Scientist: The binder covers a largely helical, hydrophobic surface of a transmembrane protein from Lampyridae, the fireflies.

The target sequence, possibly a single domain, is MSHRYSTALSHLVLAGTSIYCLHAYYGGELKLPCASYTIIITNSLLGTWRWGNPDYGDSVENIYNFTTFLQGITSLPFVVAQVWLNQGYPFELAICHAGASLIPFSLYLADKSKEDITDAIIAIGGISLGVTSLLQGNYFGVAASVSYLFNHFVLREGQLDIDLPIIDLYNYGLCFFCYFALRAL

The starting 63-residue minibinder is MTLDEAFASWNAAAEPLAKAVDDYDDDDGDDAKVRLIASLFGLLGATYNLSKQIVDDLEERLQ

Predicted starting complex, target first:
């Protein structure tokens, strides 16, 4: 079955980055970004095993794929929601960013997933993060927005016509998102 | 909790989620959805605990 040690390494680097971000961010209260970082840690540890173990990596493939999906629909929305709360925007509108993740999750559970819906939620969340951060002079929030939108629409969607391990680039892009989000929060 | 205990707990929490994902592919009834969500939170909790123990162990070594 497929394995790639460079991809296992990129997942391990992502795990280390997200562990750092989680515990640097955690101030004694569980906030939405804690969930984002925890989901990323979970997926990246599974990905290290999936891609680094040529004999038994397939044993975690289903749980790895499930957590990859979960990571893709929650990471940005949960950060955006918290940025809105930190800036004093209306609580209901802030929470709607995080709650929007329930739409693609519910569709996944119904076996009716639609990429267009997920793409729209990520696009709206990314634009919301970028615009609100720019208006506040929070350039780390702008960088987080750009990093995640590039990851989702250029790397995850496979829009690059290059002979590179796209998964590795995606993981390093997510490392940048994690760090920029930490600095913006 | 020790780092070894945290890894064992994480491995133990991953098994129910792996089974829940496999079972959900075969039968997507309400019971399967509840098990999937419950086991997901179990693994997320174990992941948080494991990451905390990794950080604590590293801090202890650096002192």
């Amino acid at each position: 079955m497929s394995h790639r040690y460079s991809t296992a390494l990129s997942h391990l680097v992502l795990a280390g980055t997200s562990i750092y971000c989680l515990h640097a961010y955690y101030g004694g209260e569980l906030k939405l970004p804690c969930a984002s970082y925890t989901i990323i840690i979970t997926n990246s540890l599974l990905g290290t095993w999936r891609w680094g173990n040529p004999d038994y990596g397939d044993s975690v493939e289903n749980i790895y794929n499930f957590t990859t999906f979960l990571q893709g629909i929650t990471s940005l929305p949960f950060v955006v929601a918290q940025v809105w709360l930190n800036q004093g925007y209306p609580f209901e509108l802030a929470i709607c960013h995080a709650g929007a993740s329930l739409i693609p999750f519910s569709l996944y559970l119904a076996d009716k997933s639609k990429e267009d819906i997920t793409d729209a939620i990520i696009a709206i969340g990314g634009i919301s993060l970028g615009v609100t951060s720019l208006l506040q002079g929070n350039y780390f929030g702008v960088a987080a927005s750009v990093s995640y939108l590039f990851n989702h629409f250029v790397l995850r969607e496979g829009q690059l016509d290059i002979d590179l391990p796209i998964i590795d680039l995606y993981n390093y892009g997510l490392c940048f998102f994690c760090y920029f989000a930490l600095r913006a929060l | 909790m020790t780092l070894d205990e945290a890894f064992a707990s994480w491995n133990a929490a991953a098994e129910p989620l792996a089974k829940a994902v496999d079972d959900y592919d075969d039968d997507d009834g309400d019971d399967a959805k509840v098990r999937l969500i419950a086991s997901l939170f179990g693994l997320l909790g174990a992941t948080y605990n494991l990451s905390k123990q990794i950080v604590d162990d590293l801090e202890e070594r650096l002192q």

How do they meet?

Colleague: The binder's first helix runs past target L45, L46, N62, I63, F66 and L109. Its second covers F66, L70, the stretch from T38 to T42, and I19, L22 and H23. All structures and binding outcomes here are computed estimates, not measurements.

Scientist: What happens with V21I, L44F, Y48A and E60D in the binder?

Colleague: That design is predicted to bind far more weakly than the start, with no reliable placement on the target. Originally, binder V21 meets target N62 and F66, L44 meets T38 and I39, and Y48 meets L22 and H23, while E60 has no lasting contact. Crowding at 44 or the lost ring at 48 could each be responsible.

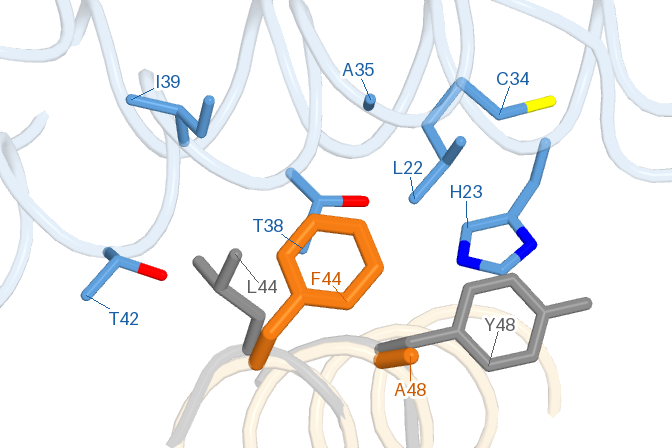
L44F and Y48A are overlaid on the earlier pose near L22, H23, T38 and I39, with old side chains gray, new ones orange and target residues blue. Only one of the repeated predictions is pictured each time, with dashes for its possible hydrogen bonds; only those that persist from model to model count as bonds in the text.

Scientist: And L40F alone?

Colleague: It scores far below the start. Binder L40, on the second helix, rests against target F66 and L70. Phenylalanine keeps both and adds I39, so the contacts don't explain the drop, though a rigid ring may fit less comfortably.

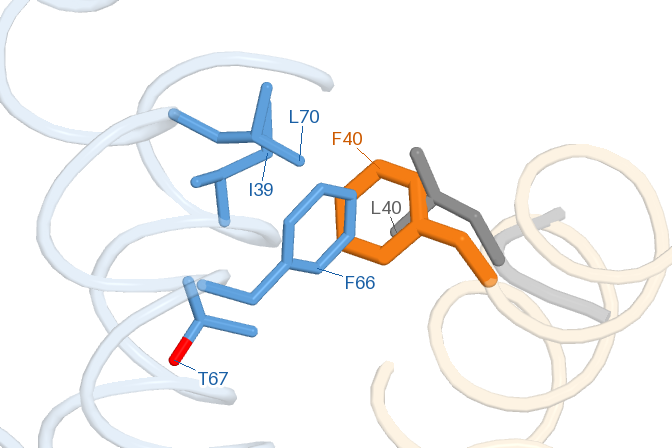
L40F is shown with target I39, F66 and L70.

Scientist: What if L40F comes with A18Q, D28P and Y48F?

Colleague: Predicted binding is weaker than the start's. Binder Q18 builds on alanine's faint contact with target I63, loop residue P28 loses aspartate's marginal contact with L109, and K33 now reaches L109. F40 again adds I39, while F48 adds Y26 and L30 to L22 and H23. The decline is smaller than with L40F alone, so the other substitutions may together compensate in part.

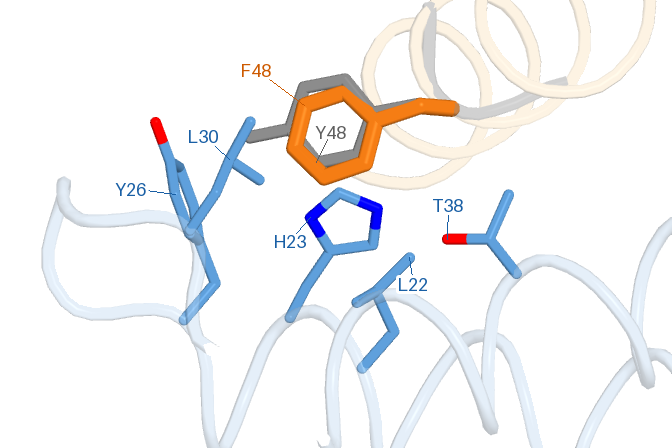
Y48F is shown with target L22, H23, Y26 and L30.

Scientist: How about L17F, A18P, L44A and L50A?

Colleague: The design falls far below the start, and its position is uncertain. Binder L17 originally lies against target I63 and F66, with A18 grazing I63 and L50 grazing L45. Proline could disrupt the first helix, and alanine at 44 offers little to T38 and I39, but neither effect is isolated.

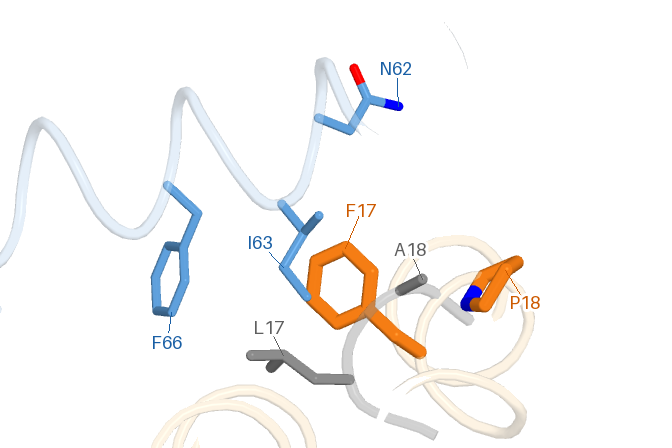
L17F and A18P are overlaid on the earlier pose near target N62, I63 and F66.

Scientist: And L36R, L43A, T47S and L50F?

Colleague: Much weaker binding is predicted, without a dependable pose. In the start, binder L36 contacts target F66, L43 contacts T42, and T47 nestles among T38, I41 and T42, hydrogen-bonding to T42. Adding charge at 36, trimming 43 and 47, and enlarging 50 near L45 could all disturb the packing.

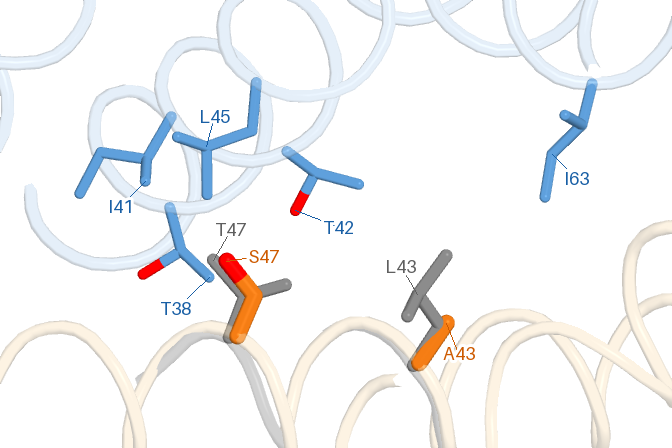
T47S and L43A are overlaid on the earlier pose near target T38, I41 and T42.

Scientist: What do A14R, Y24R, D25S and L43I do?

Colleague: They score far below the start and leave the binding arrangement unresolved. Binder Y24 had covered target L109 and hydrogen-bonded to its backbone, a role arginine may fill poorly. A14 and D25 only skimmed I63 and N62, respectively. Isoleucine also moves the branch point of the side chain facing T42, so the cause is unclear.

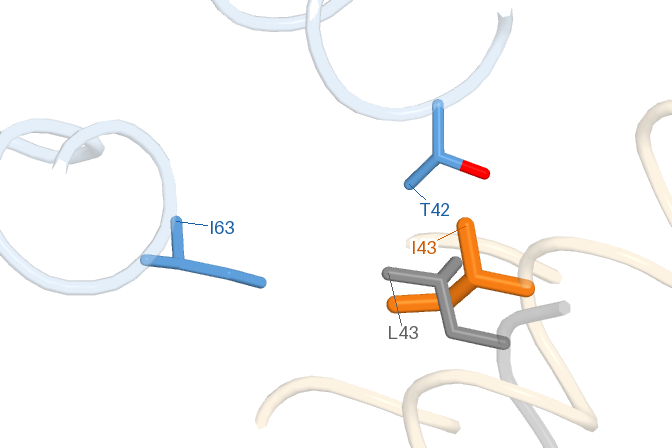
L43I is overlaid on the earlier pose near target T42 and I63.

Scientist: What about A18Q by itself?

Colleague: It is predicted to bind more tightly and becomes the best design so far. Alanine on the binder's first helix scarcely reaches target I63, whereas glutamine lies against it. The longer, uncharged side chain plausibly fills spare room there. Q18 carries forward.

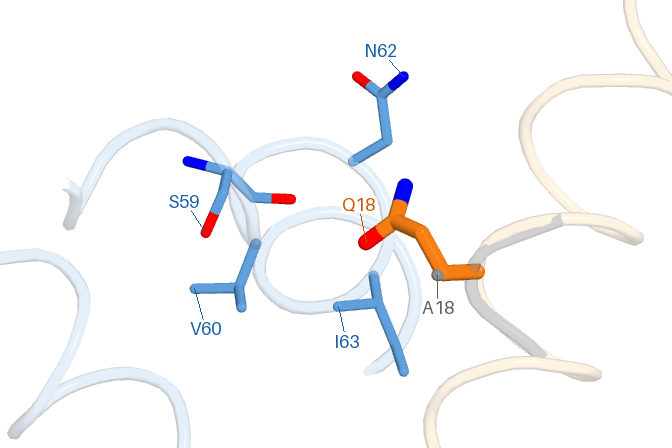
A18Q is shown with target S59, V60, N62 and I63.

Scientist: From there, what about L17Q, Q18E, L44I and V55R?

Colleague: That scores far below the A18Q design, with no trustworthy pose. Binder positions 17 and 18 become polar and charged beside hydrophobic target I63. L44 changes shape where it met T38 and I39, and arginine replaces the small valine against H23. Any of these might contribute.

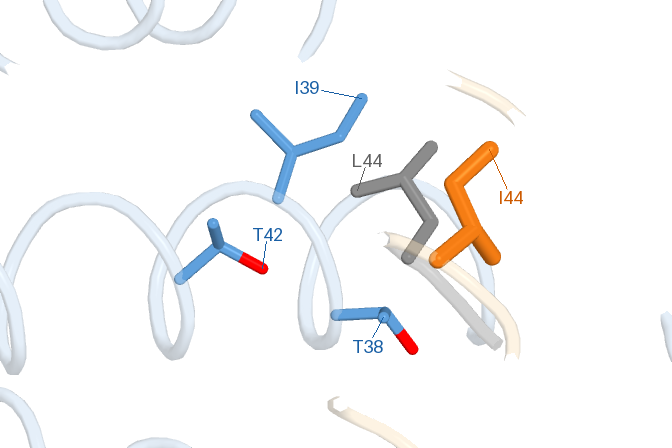
L44I is overlaid on the earlier pose near target T38, I39 and T42.

Scientist: And L40F with Q18 in place?

Colleague: The prediction is for far weaker binding. The binder gives up the leucine against target F66 and L70, and its placement becomes unreliable. Q18 does not make the ring acceptable, which suggests that shape matters here as well as hydrophobicity.

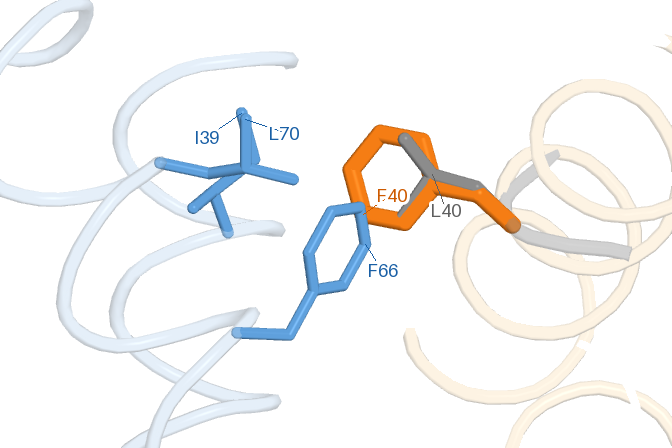
L40F is shown near target I39, F66 and L70.

Scientist: What does L17S do?

Colleague: It lands far below the best design so far. Leucine spans target I63 and F66, while serine reaches only I63. Binder Q18 gains contacts with S59 and V60 and a hydrogen bond to the N62 backbone, and Y48 leaves H23. Those gains apparently cannot replace the hydrophobic cover over F66.

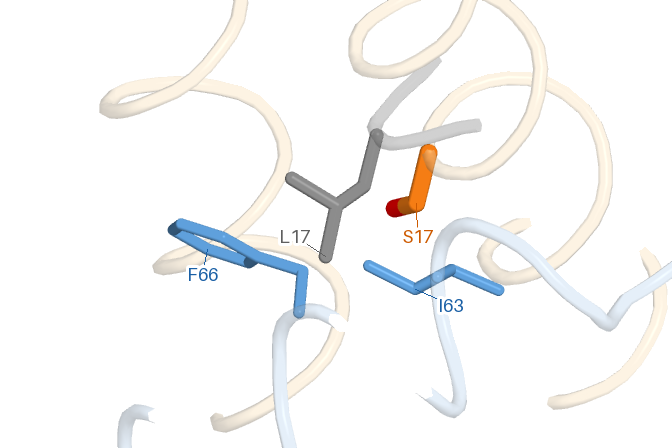
L17S is shown with target I63 and F66.

Scientist: And V55F?

Colleague: Predicted binding is much weaker. Phenylalanine still meets target H23, as valine does, but binder Y48 and K52 lose that residue and S51 loses its hydrogen bond to it. Elsewhere, Y24 bonds to the target's Y108 backbone, K33 reaches L109 and Y48 reaches Y26. The larger ring may force a less favorable seating.

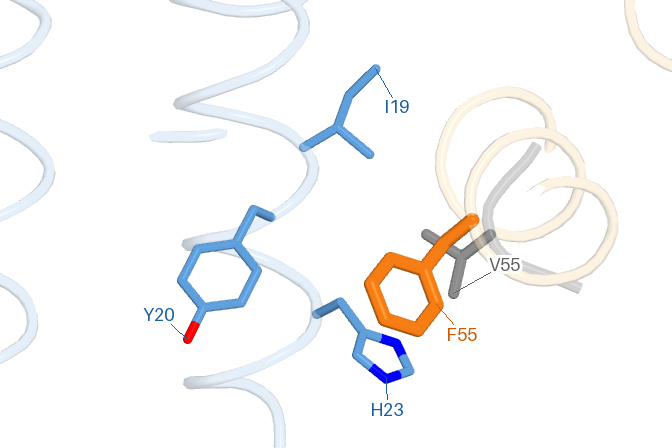
V55F is shown with target I19, Y20 and H23.

Scientist: How do Y24F, L36Y, L43V and L44I fare?

Colleague: They score far below the A18Q design, and no clear pose emerges. F24 lacks the hydroxyl available for bonding to the target's L109 backbone. The binder's leucines facing F66, T42, T38 and I39 also change shape. Individually modest substitutions may add up to a poor fit.

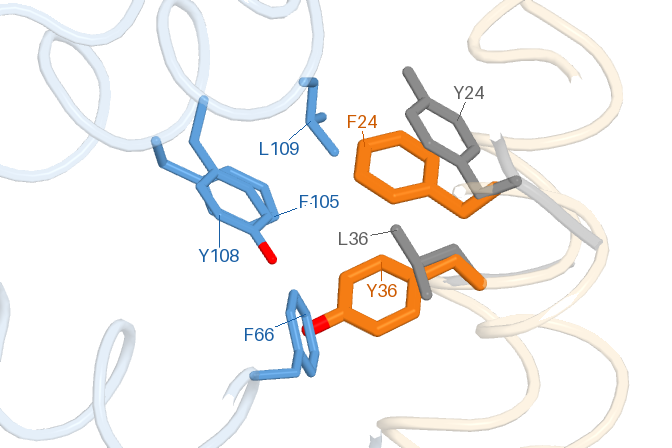
L36Y and Y24F are overlaid on the earlier pose near target F66, F105, Y108 and L109.

Scientist: What about Q18D, D28E, T47S and L50V?

Colleague: The design is predicted to bind far more weakly, in no well-defined position. Aspartate shortens and charges the side chain that met target I63, and serine drops threonine's methyl group near T38, I41 and T42. Binder D28 and L50 had only glancing contacts, making 18 and 47 likelier, though unproven, causes.

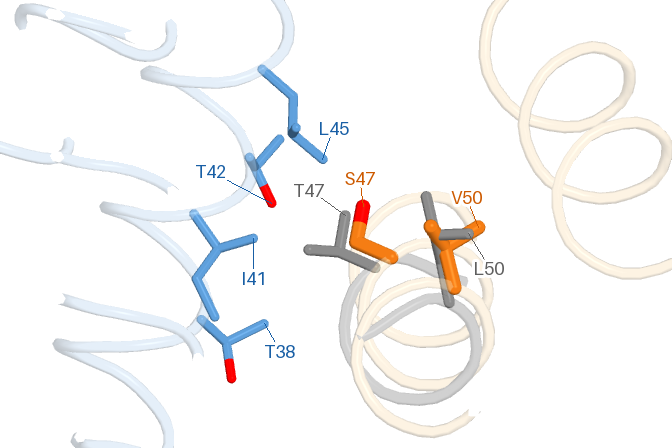
T47S and L50V are overlaid on the earlier pose near target T38, I41, T42 and L45.

Scientist: And L40S?

Colleague: It scores far below the best design so far. Serine only brushes target F66 and loses L70, and binder Y48, S51 and K52 lose their interactions with H23. With both serine and phenylalanine faring poorly, this site seems to need leucine's intermediate size and nonpolar surface.

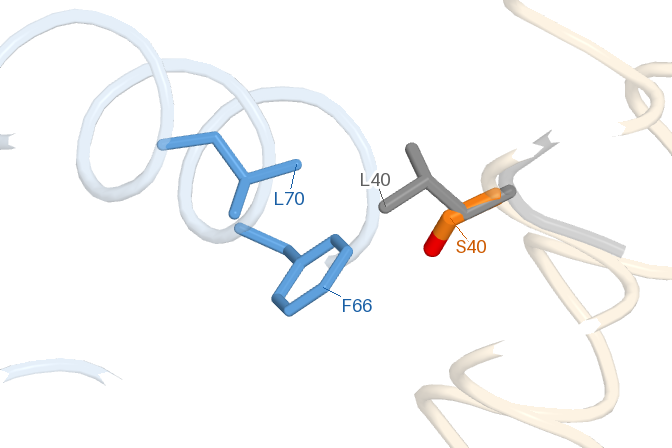
L40S is shown with target F66 and L70.

Scientist: What happens with G45D, Y48F, K52Q and Q53A?

Colleague: That design is predicted to bind more tightly, and all four substitutions carry forward with Q18. Binder F48 keeps target L22 and trades H23 for Y26 and L30, a setting that plausibly suits a nonpolar ring. Q52 leaves H23 and just reaches Y26, and S51's hydrogen bond to H23 disappears. Positions 45 and 53 make no lasting contact before or after, though replacing glycine and adding alanine could steady the helix. No single substitution can take the credit.

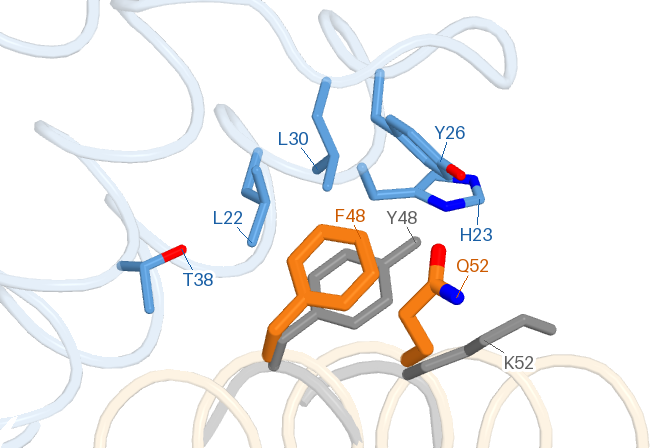
Y48F and K52Q are shown with target L22, H23, Y26 and L30.

Scientist: And E59K on that design?

Colleague: It scores far below. Near the end of the binder's second helix, glutamate and lysine both make only slight contact with target H23, so the contacts give no explanation. The charge reversal may matter.

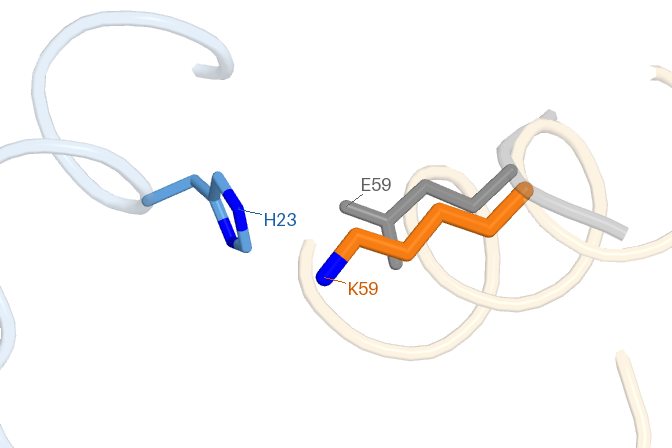
E59K is shown with target H23.

Scientist: What about Q18A, Y24H, Q52K and E60R?

Colleague: Predicted binding is about unchanged, so the best design so far stays. There, binder Q18 hydrogen-bonds to the target's S59 backbone, whereas A18 contacts I63. H24 still touches L109, adds Y108 and moves its backbone hydrogen bond from L109 to Y108. K52 grazes H23 instead of Y26, and position 60 remains without a stable contact. Gains and losses may cancel.

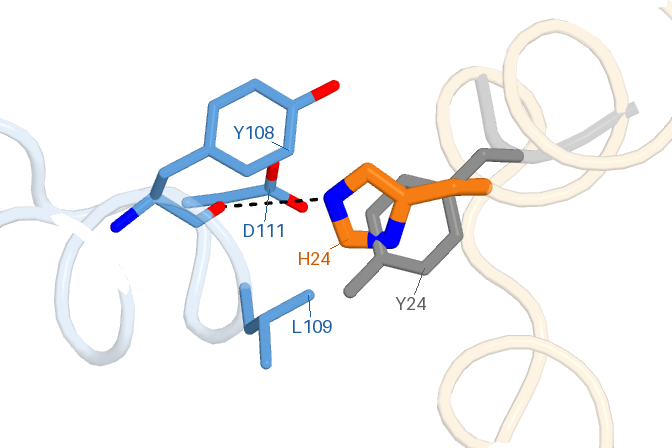
Y24H is shown with target Y108, L109 and D111.

Scientist: And I37L, L40R, L44P and E59Q?

Colleague: Far weaker binding is predicted, with no convincing placement. Binder I37 had met target F105, and E59 had skimmed H23. Arginine brings charge to the position facing F66 and L70, while proline could kink the helix over T38 and I39. Their effects cannot be separated.

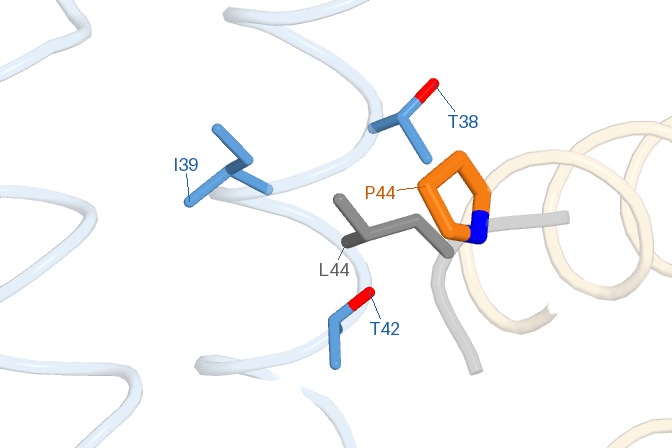
L44P is overlaid on the earlier pose near target T38, I39 and T42.

Scientist: Which design is best overall?

Colleague: The one carrying A18Q, G45D, Y48F, K52Q and Q53A. It scores far above the start, and its interface is modelled with confidence.

Its sequence is MTLDEAFASWNAAAEPLQKAVDDYDDDDGDDAKVRLIASLFGLLDATFNLSQAIVDDLEERLQ

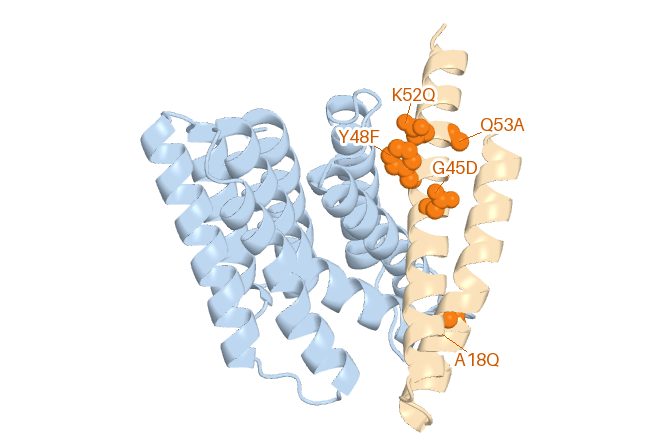
The final complex shows the target in pale blue and the binder in pale orange, with side chains that differ from the start as orange spheres.

Scientist: So what does this target want from a binder?

Colleague: The predictions favor closely fitted hydrophobic side chains around target I63, F66 and L70, especially binder L17 and L40, supported by V21 and L36. Binder L43, L44 and T47 cover the target's T38 to T42 stretch, though their substitutions come only in groups. W10 covers target L45 and L46, and I37 meets F105.

Hydrogen bonds accompany this packing, from binder Q18 to the S59 backbone, D22 to N62, Y24 to the L109 backbone and T47 to T42. Histidine at 24 appears tolerable in combination. Near target L22, Y26 and L30, the favored combination has phenylalanine at 48, with compact V55 beside H23.

The predictions argue against serine at 17 or 40, phenylalanine at 40 or 55, and lysine at 59, and less directly against proline within the helices. They favor keeping the fit of the hydrophobic side chains over simply adding contacts.